# An antibody Fv against a Deinococcus YCII-related domain-containing protein

The target is a YCII-related domain-containing protein from Deinococcus, possibly a single domain of it: MSQHFVIHYVPGPAWLPNHPVFEQPLQPHLAYITQLHHQGVVLAGGPYTDNSGGLVILQPTTREAAQMVILNDPAIIPGIMTASANPWYSVFNGLPQAVNAKRRLGLEAGVAE

The starting Fv, with each chain numbered sequentially: VH: EVQLQQSGAELVRPGALVKLSCKASGFKIEVAQIHWVKQRPEQGLELIGWIFPAFGRIIYDPKFQDKASITADTSSNTAYLQLSSLTSEDTAVYYCARQKKMSLDYWGQGTTLTVSS VL: DIKMTQSPSSMSASLGESVTITCKASRDISQLLSWYQQKPWKSPKTLIYYADILADGVPSRFSGSGSGQDYSLTISSLESDDTATYYCLQSYDELSTFGSGTKLELK

Co-folded model of the target and the binder:
Amino acid sequence: MSQHFVIHYVPGPAWLPNHPVFEQPLQPHLAYITQLHHQGVVLAGGPYTDNSGGLVILQPTTREAAQMVILNDPAIIPGIMTASANPWYSVFNGLPQAVNAKRRLGLEAGVAE
Amino acid sequence: EVQLQQSGAELVRPGALVKLSCKASGFKIEVAQIHWVKQRPEQGLELIGWIFPAFGRIIYDPKFQDKASITADTSSNTAYLQLSSLTSEDTAVYYCARQKKMSLDYWGQGTTLTVSS
Amino acid sequence: DIKMTQSPSSMSASLGESVTITCKASRDISQLLSWYQQKPWKSPKTLIYYADILADGVPSRFSGSGSGQDYSLTISSLESDDTATYYCLQSYDELSTFGSGTKLELK
């Protein structure tokens, strides 16, 4: 039976100490999550603003498929972050938009890095 | 151990339709991305498309969108590539491959398709 | 579409030498690049992923490097078994793109 999954990311062994999330070498991870979002696999996600990690919410799937999303993530292999997945019911859902957050992270077309 | 076993060589006439298979063992194709790759004689590798069954995602290179149909049967752990309206341009070896860690980590042995009159 | 320009298209080298094969992407691909070895009549085999990480069972004389748009595969201490065609693949886009291949022959 398929369920939503939340993937919880936290700093891993290769995280640069005392640097914010945007200074970590996570550009491949950002490309990966952006691709999954365009595919409709990632429904919502983003970094925690206190630099303690981030989360991603998946469309309904199996635990095994959610684990494969983690294992393919370029943040995980080099140990920049570690992650785990929990099954989740979306009881409350009211996030209005992500456009301004994408602009601050440089995800929109035409934004120079 | 991980294996991708592909169906045997095909000799077909122009205009025909063929369905190639790729049976996985050692993992579930349901939770994998399975890619199909074409290689014409003495030429390079060319992506046709891929399927990720657990998320209902199928992606085609635009060059193959009207030529290829990619499917999977999770109960038999088998991915399929169907090619229609065959011409001599379709004569090639066709590979299936699993994506892991953003790379193609296991490849099938390839299926040779020959289209001749 | 991300274009991958691979060079050289072919090369010859002697046993024990080092060679370097390059791939240039038409845009920054953030090290989402892999390298493959294909011997005649065989399916490709993964050598390197994430630009510089060796795949399991690949000898350490193979190494990858690069960032941004520019990537290379180096094969040191060439052996006769290294006669093959080598391909790069970008996985930055959902439609991955192969380089055109580099045919390596040992003298």

All structures and effects on binding here are predictions from a model of the interface, and none has been measured.

## The light-chain framework and the binding loops

Trial 1 makes the light-chain framework change Y49I, which is computed to be favorable. Tyrosine and isoleucine both only graze target Ile77. Elsewhere, heavy-chain Met102 gains packing against target Pro74, and light-chain Glu94 gains a hydrogen bond to target His38. The benefit may be indirect, with a smaller side chain letting nearby loops settle. This design becomes the incumbent, the best so far.

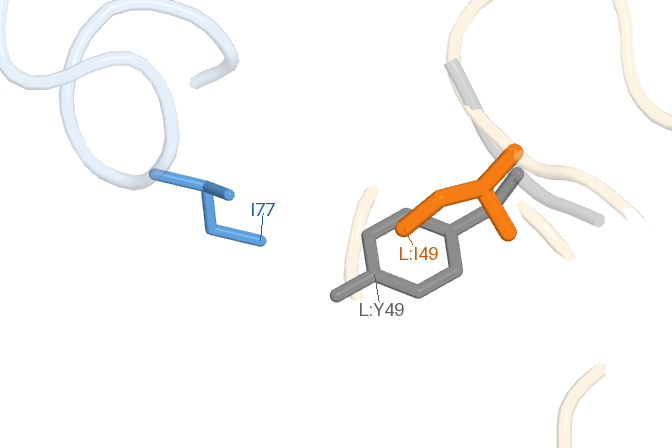
Light-chain Y49I beside target Ile77, with the old side chain gray, the new one orange and target residues blue. In every panel, a dashed line is a polar contact in that particular model; only those that persist from model to model count as bonds in the text.

Trial 2 combines heavy-chain R57Y with light-chain L32K and D93T, and ranks far lower. In the incumbent, Arg57 (CDR-H2) rests against target Gln39, Leu32 (CDR-L1) against target Pro28 and Pro74, and Asp93 (CDR-L3) brushes target Gln35. The model cannot place the variant reliably. A charged lysine may suit those nonpolar proline rings poorly, but no change is tested alone.

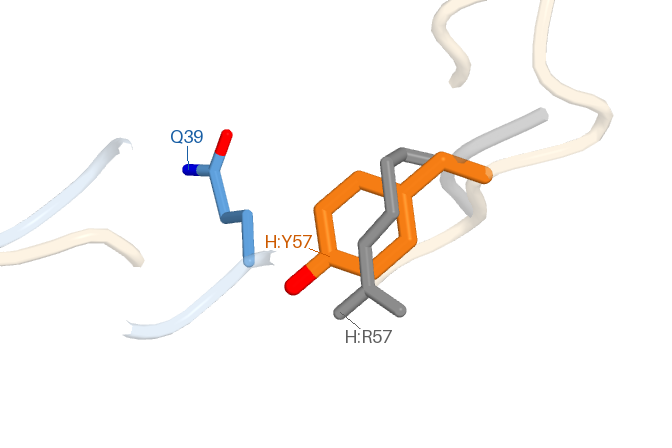
Heavy-chain R57Y near target Gln39, with the variant laid onto the earlier design's pose.

Trial 3, heavy-chain M102L in CDR-H3, is less likely to bind, by the model. Methionine lies against target Tyr32 and Pro74. Leucine keeps Pro74 but trades Tyr32 for Asn72 and Ile77. Light-chain Tyr50 picks up target Pro78, while packing on target Gln27, Gln39 and Met68 is lost elsewhere. Methionine's longer, unbranched side chain probably reaches the aromatic ring more easily, so it stays.

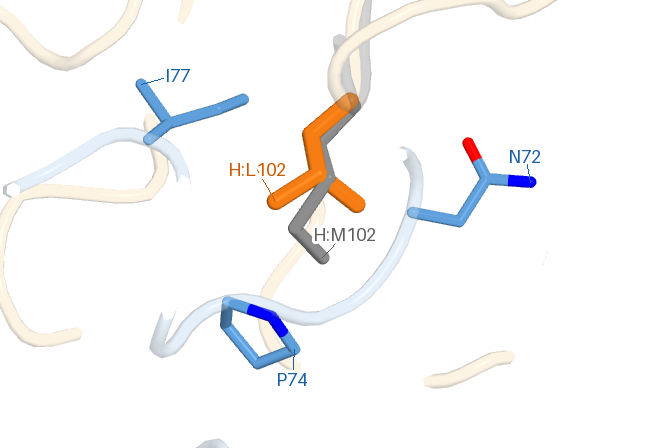
Heavy-chain M102L with target Asn72, Pro74 and Ile77, the old binder laid onto the new pose.

## CDR-L3 and the second loop of each chain

Trial 4 reverses a charge in CDR-L3 with light-chain E94K, and the design ranks higher. Glutamate hydrogen-bonds to target His38 and Gln39, whereas lysine hardly meets either, and the pose shifts. Heavy-chain Gln33 now hydrogen-bonds to Gln39, and heavy-chain Phe52 settles on target Val41. There are apparent costs: heavy-chain Glu30 nears the like-charged target Glu64, and heavy-chain Lys101 loses its backbone bond to target Asn72. The gain seems to come from the overall repositioning, and E94K is carried forward.

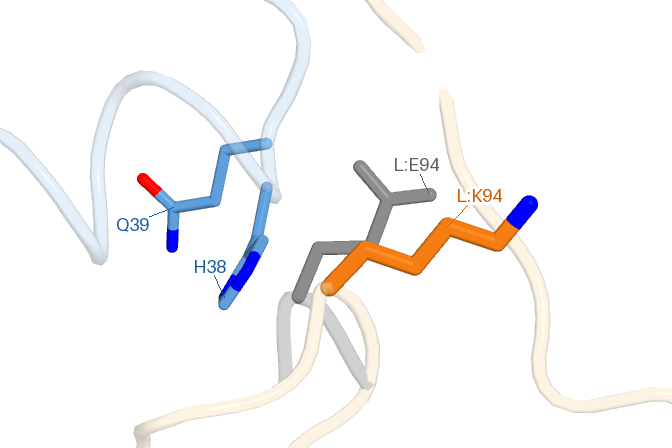
Light-chain E94K near target His38 and Gln39, the old binder laid onto the new pose.

Trial 5 brings together heavy-chain F55A and R57Q with light-chain Y92Q, and is computed to be strongly unfavorable. In CDR-H2, Phe55 had covered target Val41, Leu58, Gln59, Thr61 and Val69, while Arg57 hydrogen-bonded to the backbone of target Gln39. In CDR-L3, Tyr92 had leaned on target Thr34 and His38. No dependable pose emerges. Alanine is too small to cover that largely nonpolar patch, a plausible but unisolated cause.

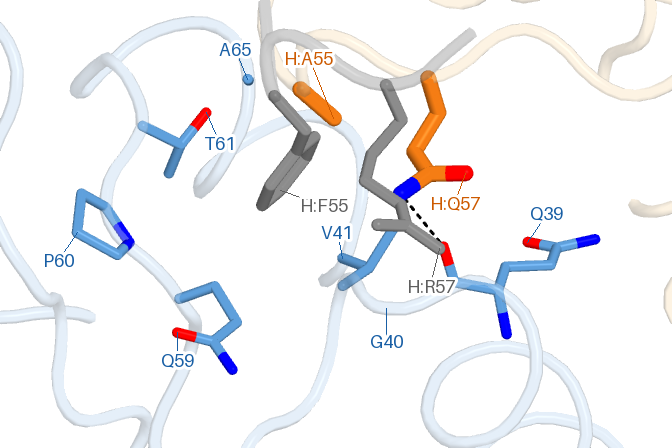
Heavy-chain F55A and R57Q, with target residues including Gln39, Val41, Gln59 and Thr61.

In trial 6, heavy-chain R57T with light-chain Y50F and Y92F ranks much lower. The short Thr57 loses the bond to the target Gln39 backbone. Tyr50 (CDR-L2) had bonded to the backbone of target Gln27 and packed against Pro28 and Ala31; phenylalanine, lacking the hydroxyl, sits on Pro74 and Ile77 instead. Phe92 moves from target Thr34 and His38 to Ala31 and Gln35. The pose shifts, undoing the new contacts of trial 4, perhaps because the lost polar groups helped hold it in place.

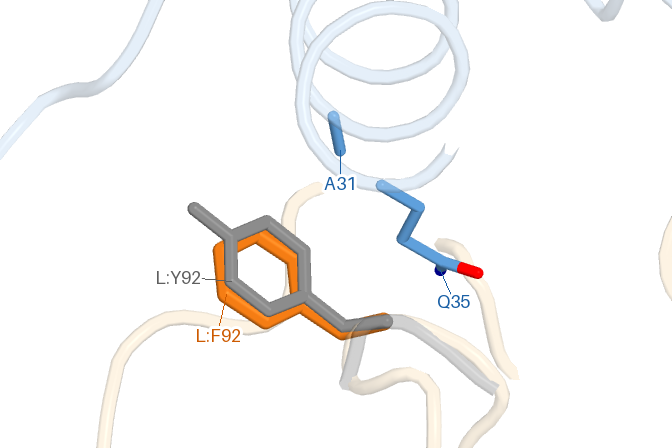
Light-chain Y92F with target Ala31 and Gln35, the old binder laid onto the new pose.

## Around CDR-H3

Trial 7 joins heavy-chain K101S to light-chain D52N and S91G, and is more likely to bind, by the model. In CDR-H3, Lys101 only skimmed target Asn72 and Ile77, whereas serine hydrogen-bonds to the Asn72 backbone. In CDR-L3, Gly91 gives up serine's side-chain bond to target Gln35 but keeps the backbone one. Position 52 in CDR-L2 has no lasting contact either way, and heavy-chain Met102 loses its packing on Gln35. The new serine bond is a tempting explanation, but the credit belongs to the set, and all three changes enter the incumbent.

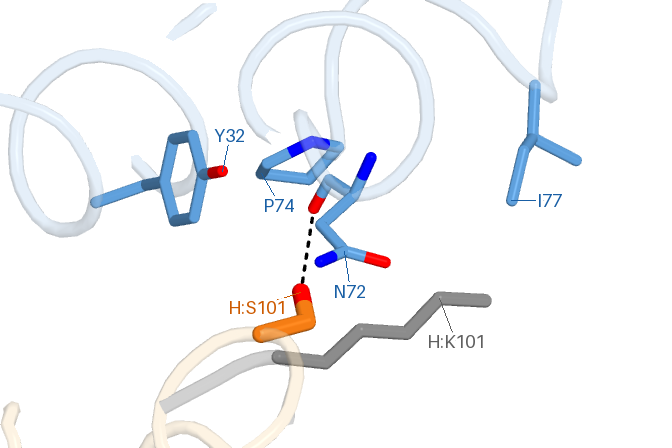
Heavy-chain K101S with target Tyr32, Asn72, Pro74 and Ile77.

Trial 8 makes heavy-chain Q33I, Q99T and K100R, which together are computed to be highly unfavorable. Gln33 (CDR-H1) had hydrogen-bonded to target Gln39, and Gln99 (CDR-H3) to both Gln35 and Gln39, while Lys100 lay against target Asn72. The model finds no trustworthy placement. Isoleucine's side chain cannot hydrogen-bond and threonine's is short, so a broken amide network is a reasonable guess, though K100R may contribute.

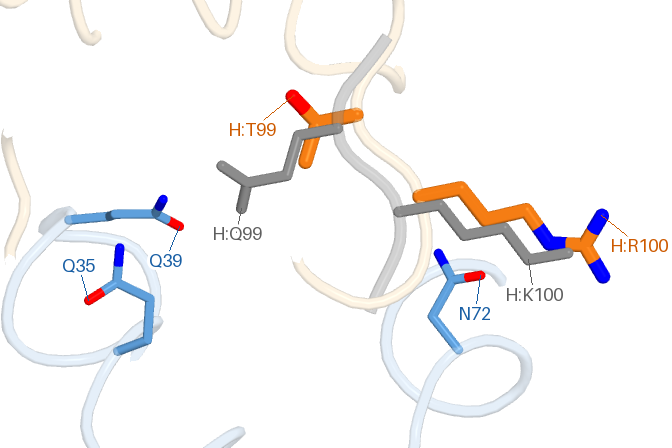
Heavy-chain K100R and Q99T with target Gln35, Gln39 and Asn72.

## CDR-L3, CDR-L1 and the first two heavy-chain loops

Trial 9, light-chain Y92L, leaves the ranking about level. Leucine loses target Thr34 but keeps both the packing and the backbone hydrogen bond with His38. The aromatic ring therefore appears dispensable, although the incumbent retains it.

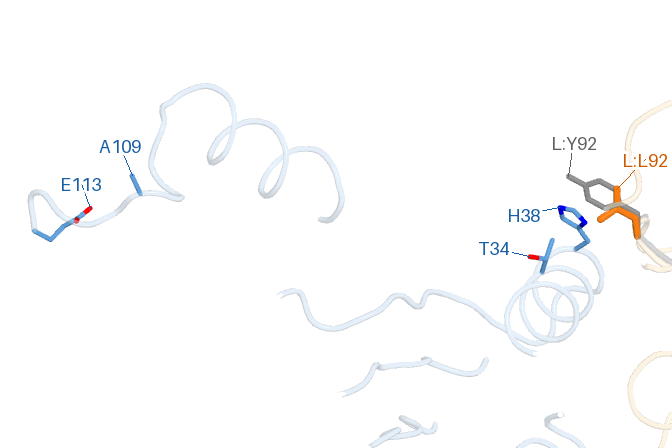
Light-chain Y92L with target Thr34, His38, Ala109 and Glu113.

Trial 10 makes light-chain D28T in CDR-L1, computed to be roughly neutral. Aspartate has no stable target contact, and threonine merely brushes target Ala109, apparently too lightly to matter. The change is not kept.

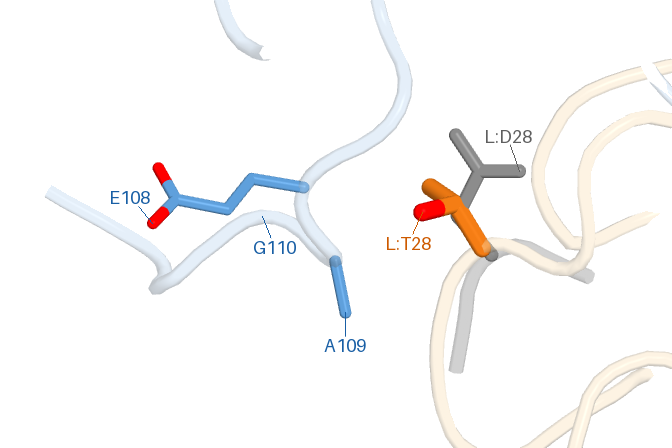
Light-chain D28T near target Glu108, Ala109 and Gly110.

With heavy-chain K28N in CDR-H1, trial 11 is about as likely to bind as the incumbent, by the model. Lysine packs against target Glu64 and forms a salt bridge, which asparagine replaces with a hydrogen bond. A neutral polar partner seems to serve equally well, and Lys28 stays.

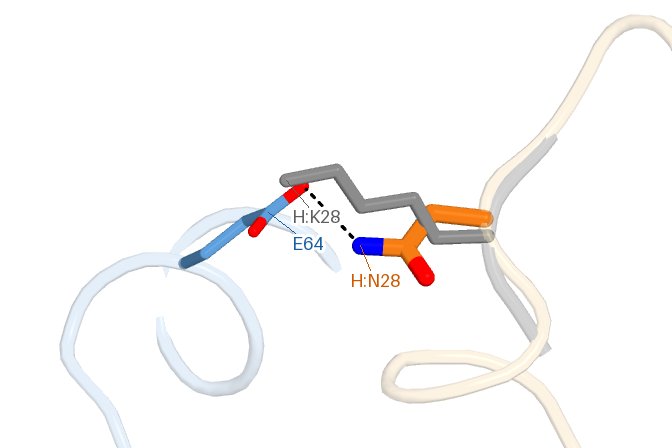
Heavy-chain K28N beside target Glu64.

Trial 12, light-chain R27F in CDR-L1, ranks about the same. Neither side chain holds a contact with the target, which probably explains why so different a residue has so little effect. The incumbent stands.

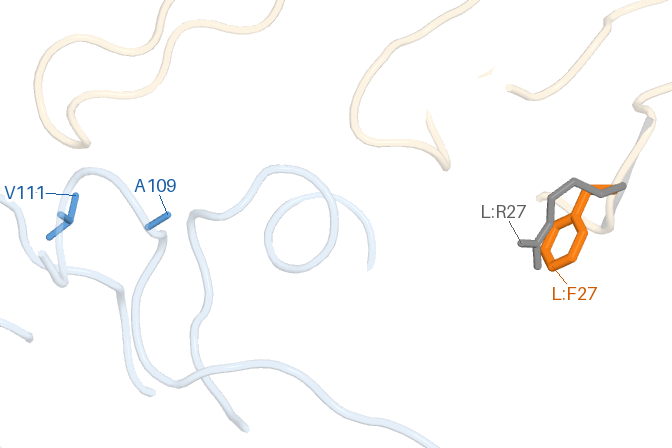
Light-chain R27F with target Ala109 and Val111.

Trial 13 combines heavy-chain F52Y and F55L with light-chain Y92M, and is computed to be unfavorable. Tyr52 in CDR-H2 still meets target Val41, and Met92 preserves the contacts with target Thr34 and His38. Leu55, however, keeps only Val41 and Thr61, losing Leu58, Gln59 and Val69. That smaller footprint is the likeliest cause and fits trial 5, though neither trial isolates it.

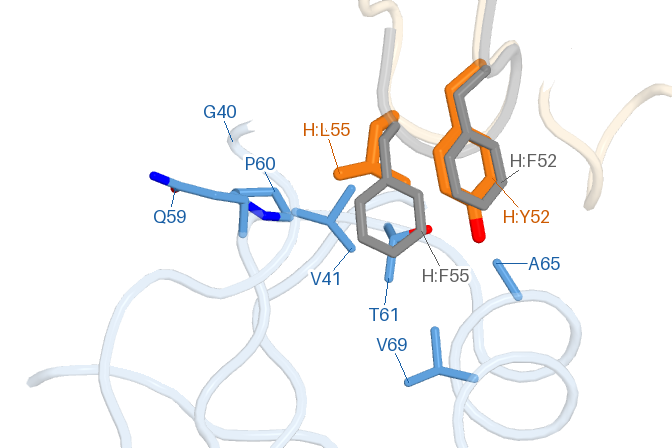
Heavy-chain F55L and F52Y, with target residues including Val41, Gln59, Thr61 and Val69.

In trial 14, heavy-chain V31L in CDR-H1 is computed to make little difference. Both residues rest on target Glu64, Ala65 and Met68, so the extra carbon seems to fit without reaching anything new. Valine is retained.

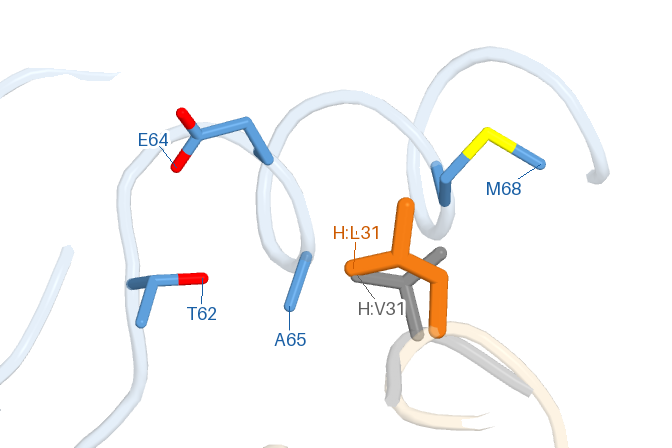
Heavy-chain V31L with target Thr62, Glu64, Ala65 and Met68.

Trial 15 makes light-chain D28R, and the ranking scarcely moves. Like aspartate, arginine forms no persistent target contact. Taken with trial 10, this suggests that charge matters little at this CDR-L1 position, and Asp28 remains.

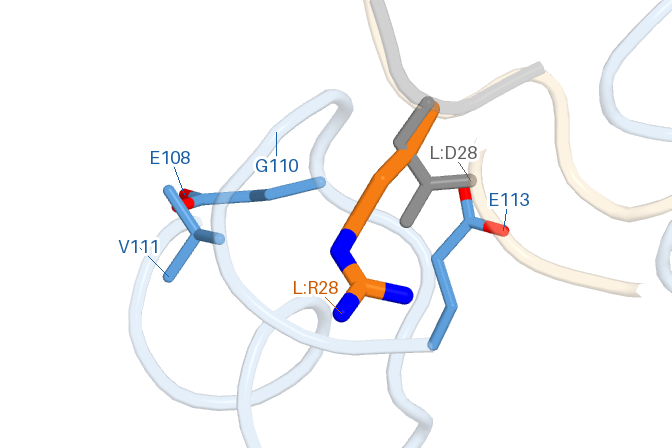
Light-chain D28R with target Glu108, Gly110, Val111 and Glu113.

## What this target wants from a binder

The best design is that of trial 7, carrying heavy-chain K101S and light-chain Y49I, D52N, S91G and E94K. It ranks far higher than the start, and its interface is predicted with confidence.

Its sequence: VH: EVQLQQSGAELVRPGALVKLSCKASGFKIEVAQIHWVKQRPEQGLELIGWIFPAFGRIIYDPKFQDKASITADTSSNTAYLQLSSLTSEDTAVYYCARQKSMSLDYWGQGTTLTVSS VL: DIKMTQSPSSMSASLGESVTITCKASRDISQLLSWYQQKPWKSPKTLIIYANILADGVPSRFSGSGSGQDYSLTISSLESDDTATYYCLQGYDKLSTFGSGTKLELK

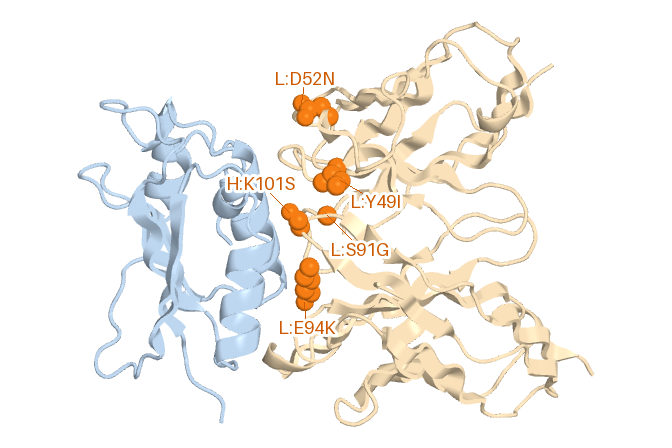
The whole final complex, with the target pale blue, the binder pale orange and side chains that differ from the start as orange spheres.

The predictions favor nonpolar cover from the heavy chain: a large aromatic at 55 over the target's Val41, Leu58 and Val69 patch, Phe52 beside it, and flexible Met102 against target Tyr32. Valine or leucine serves at heavy-chain 31, and lysine or asparagine at heavy-chain 28.

They also favor polar partners for target Gln35 and Gln39, supplied by heavy-chain Gln33, Gln99 and Arg57, with heavy-chain Ser101 meeting the target Asn72 backbone. On the light chain, Tyr50 covers target Gln27, Pro28 and Ala31, and Leu32 covers Ala31 and Gln35. The backbones of light-chain 91 and 92 bond to target Gln35 and His38, with tyrosine or leucine acceptable at 92. Isoleucine at light-chain 49 and lysine at 94 are preferred, apparently for indirect reasons, while light-chain 27 and 28 offer little.

The model argues against leucine at heavy-chain 102. It also cautions against shrinking heavy-chain Phe55, replacing Arg57, or removing the heavy-chain glutamines at 33 and 99, although that evidence comes only from combined changes.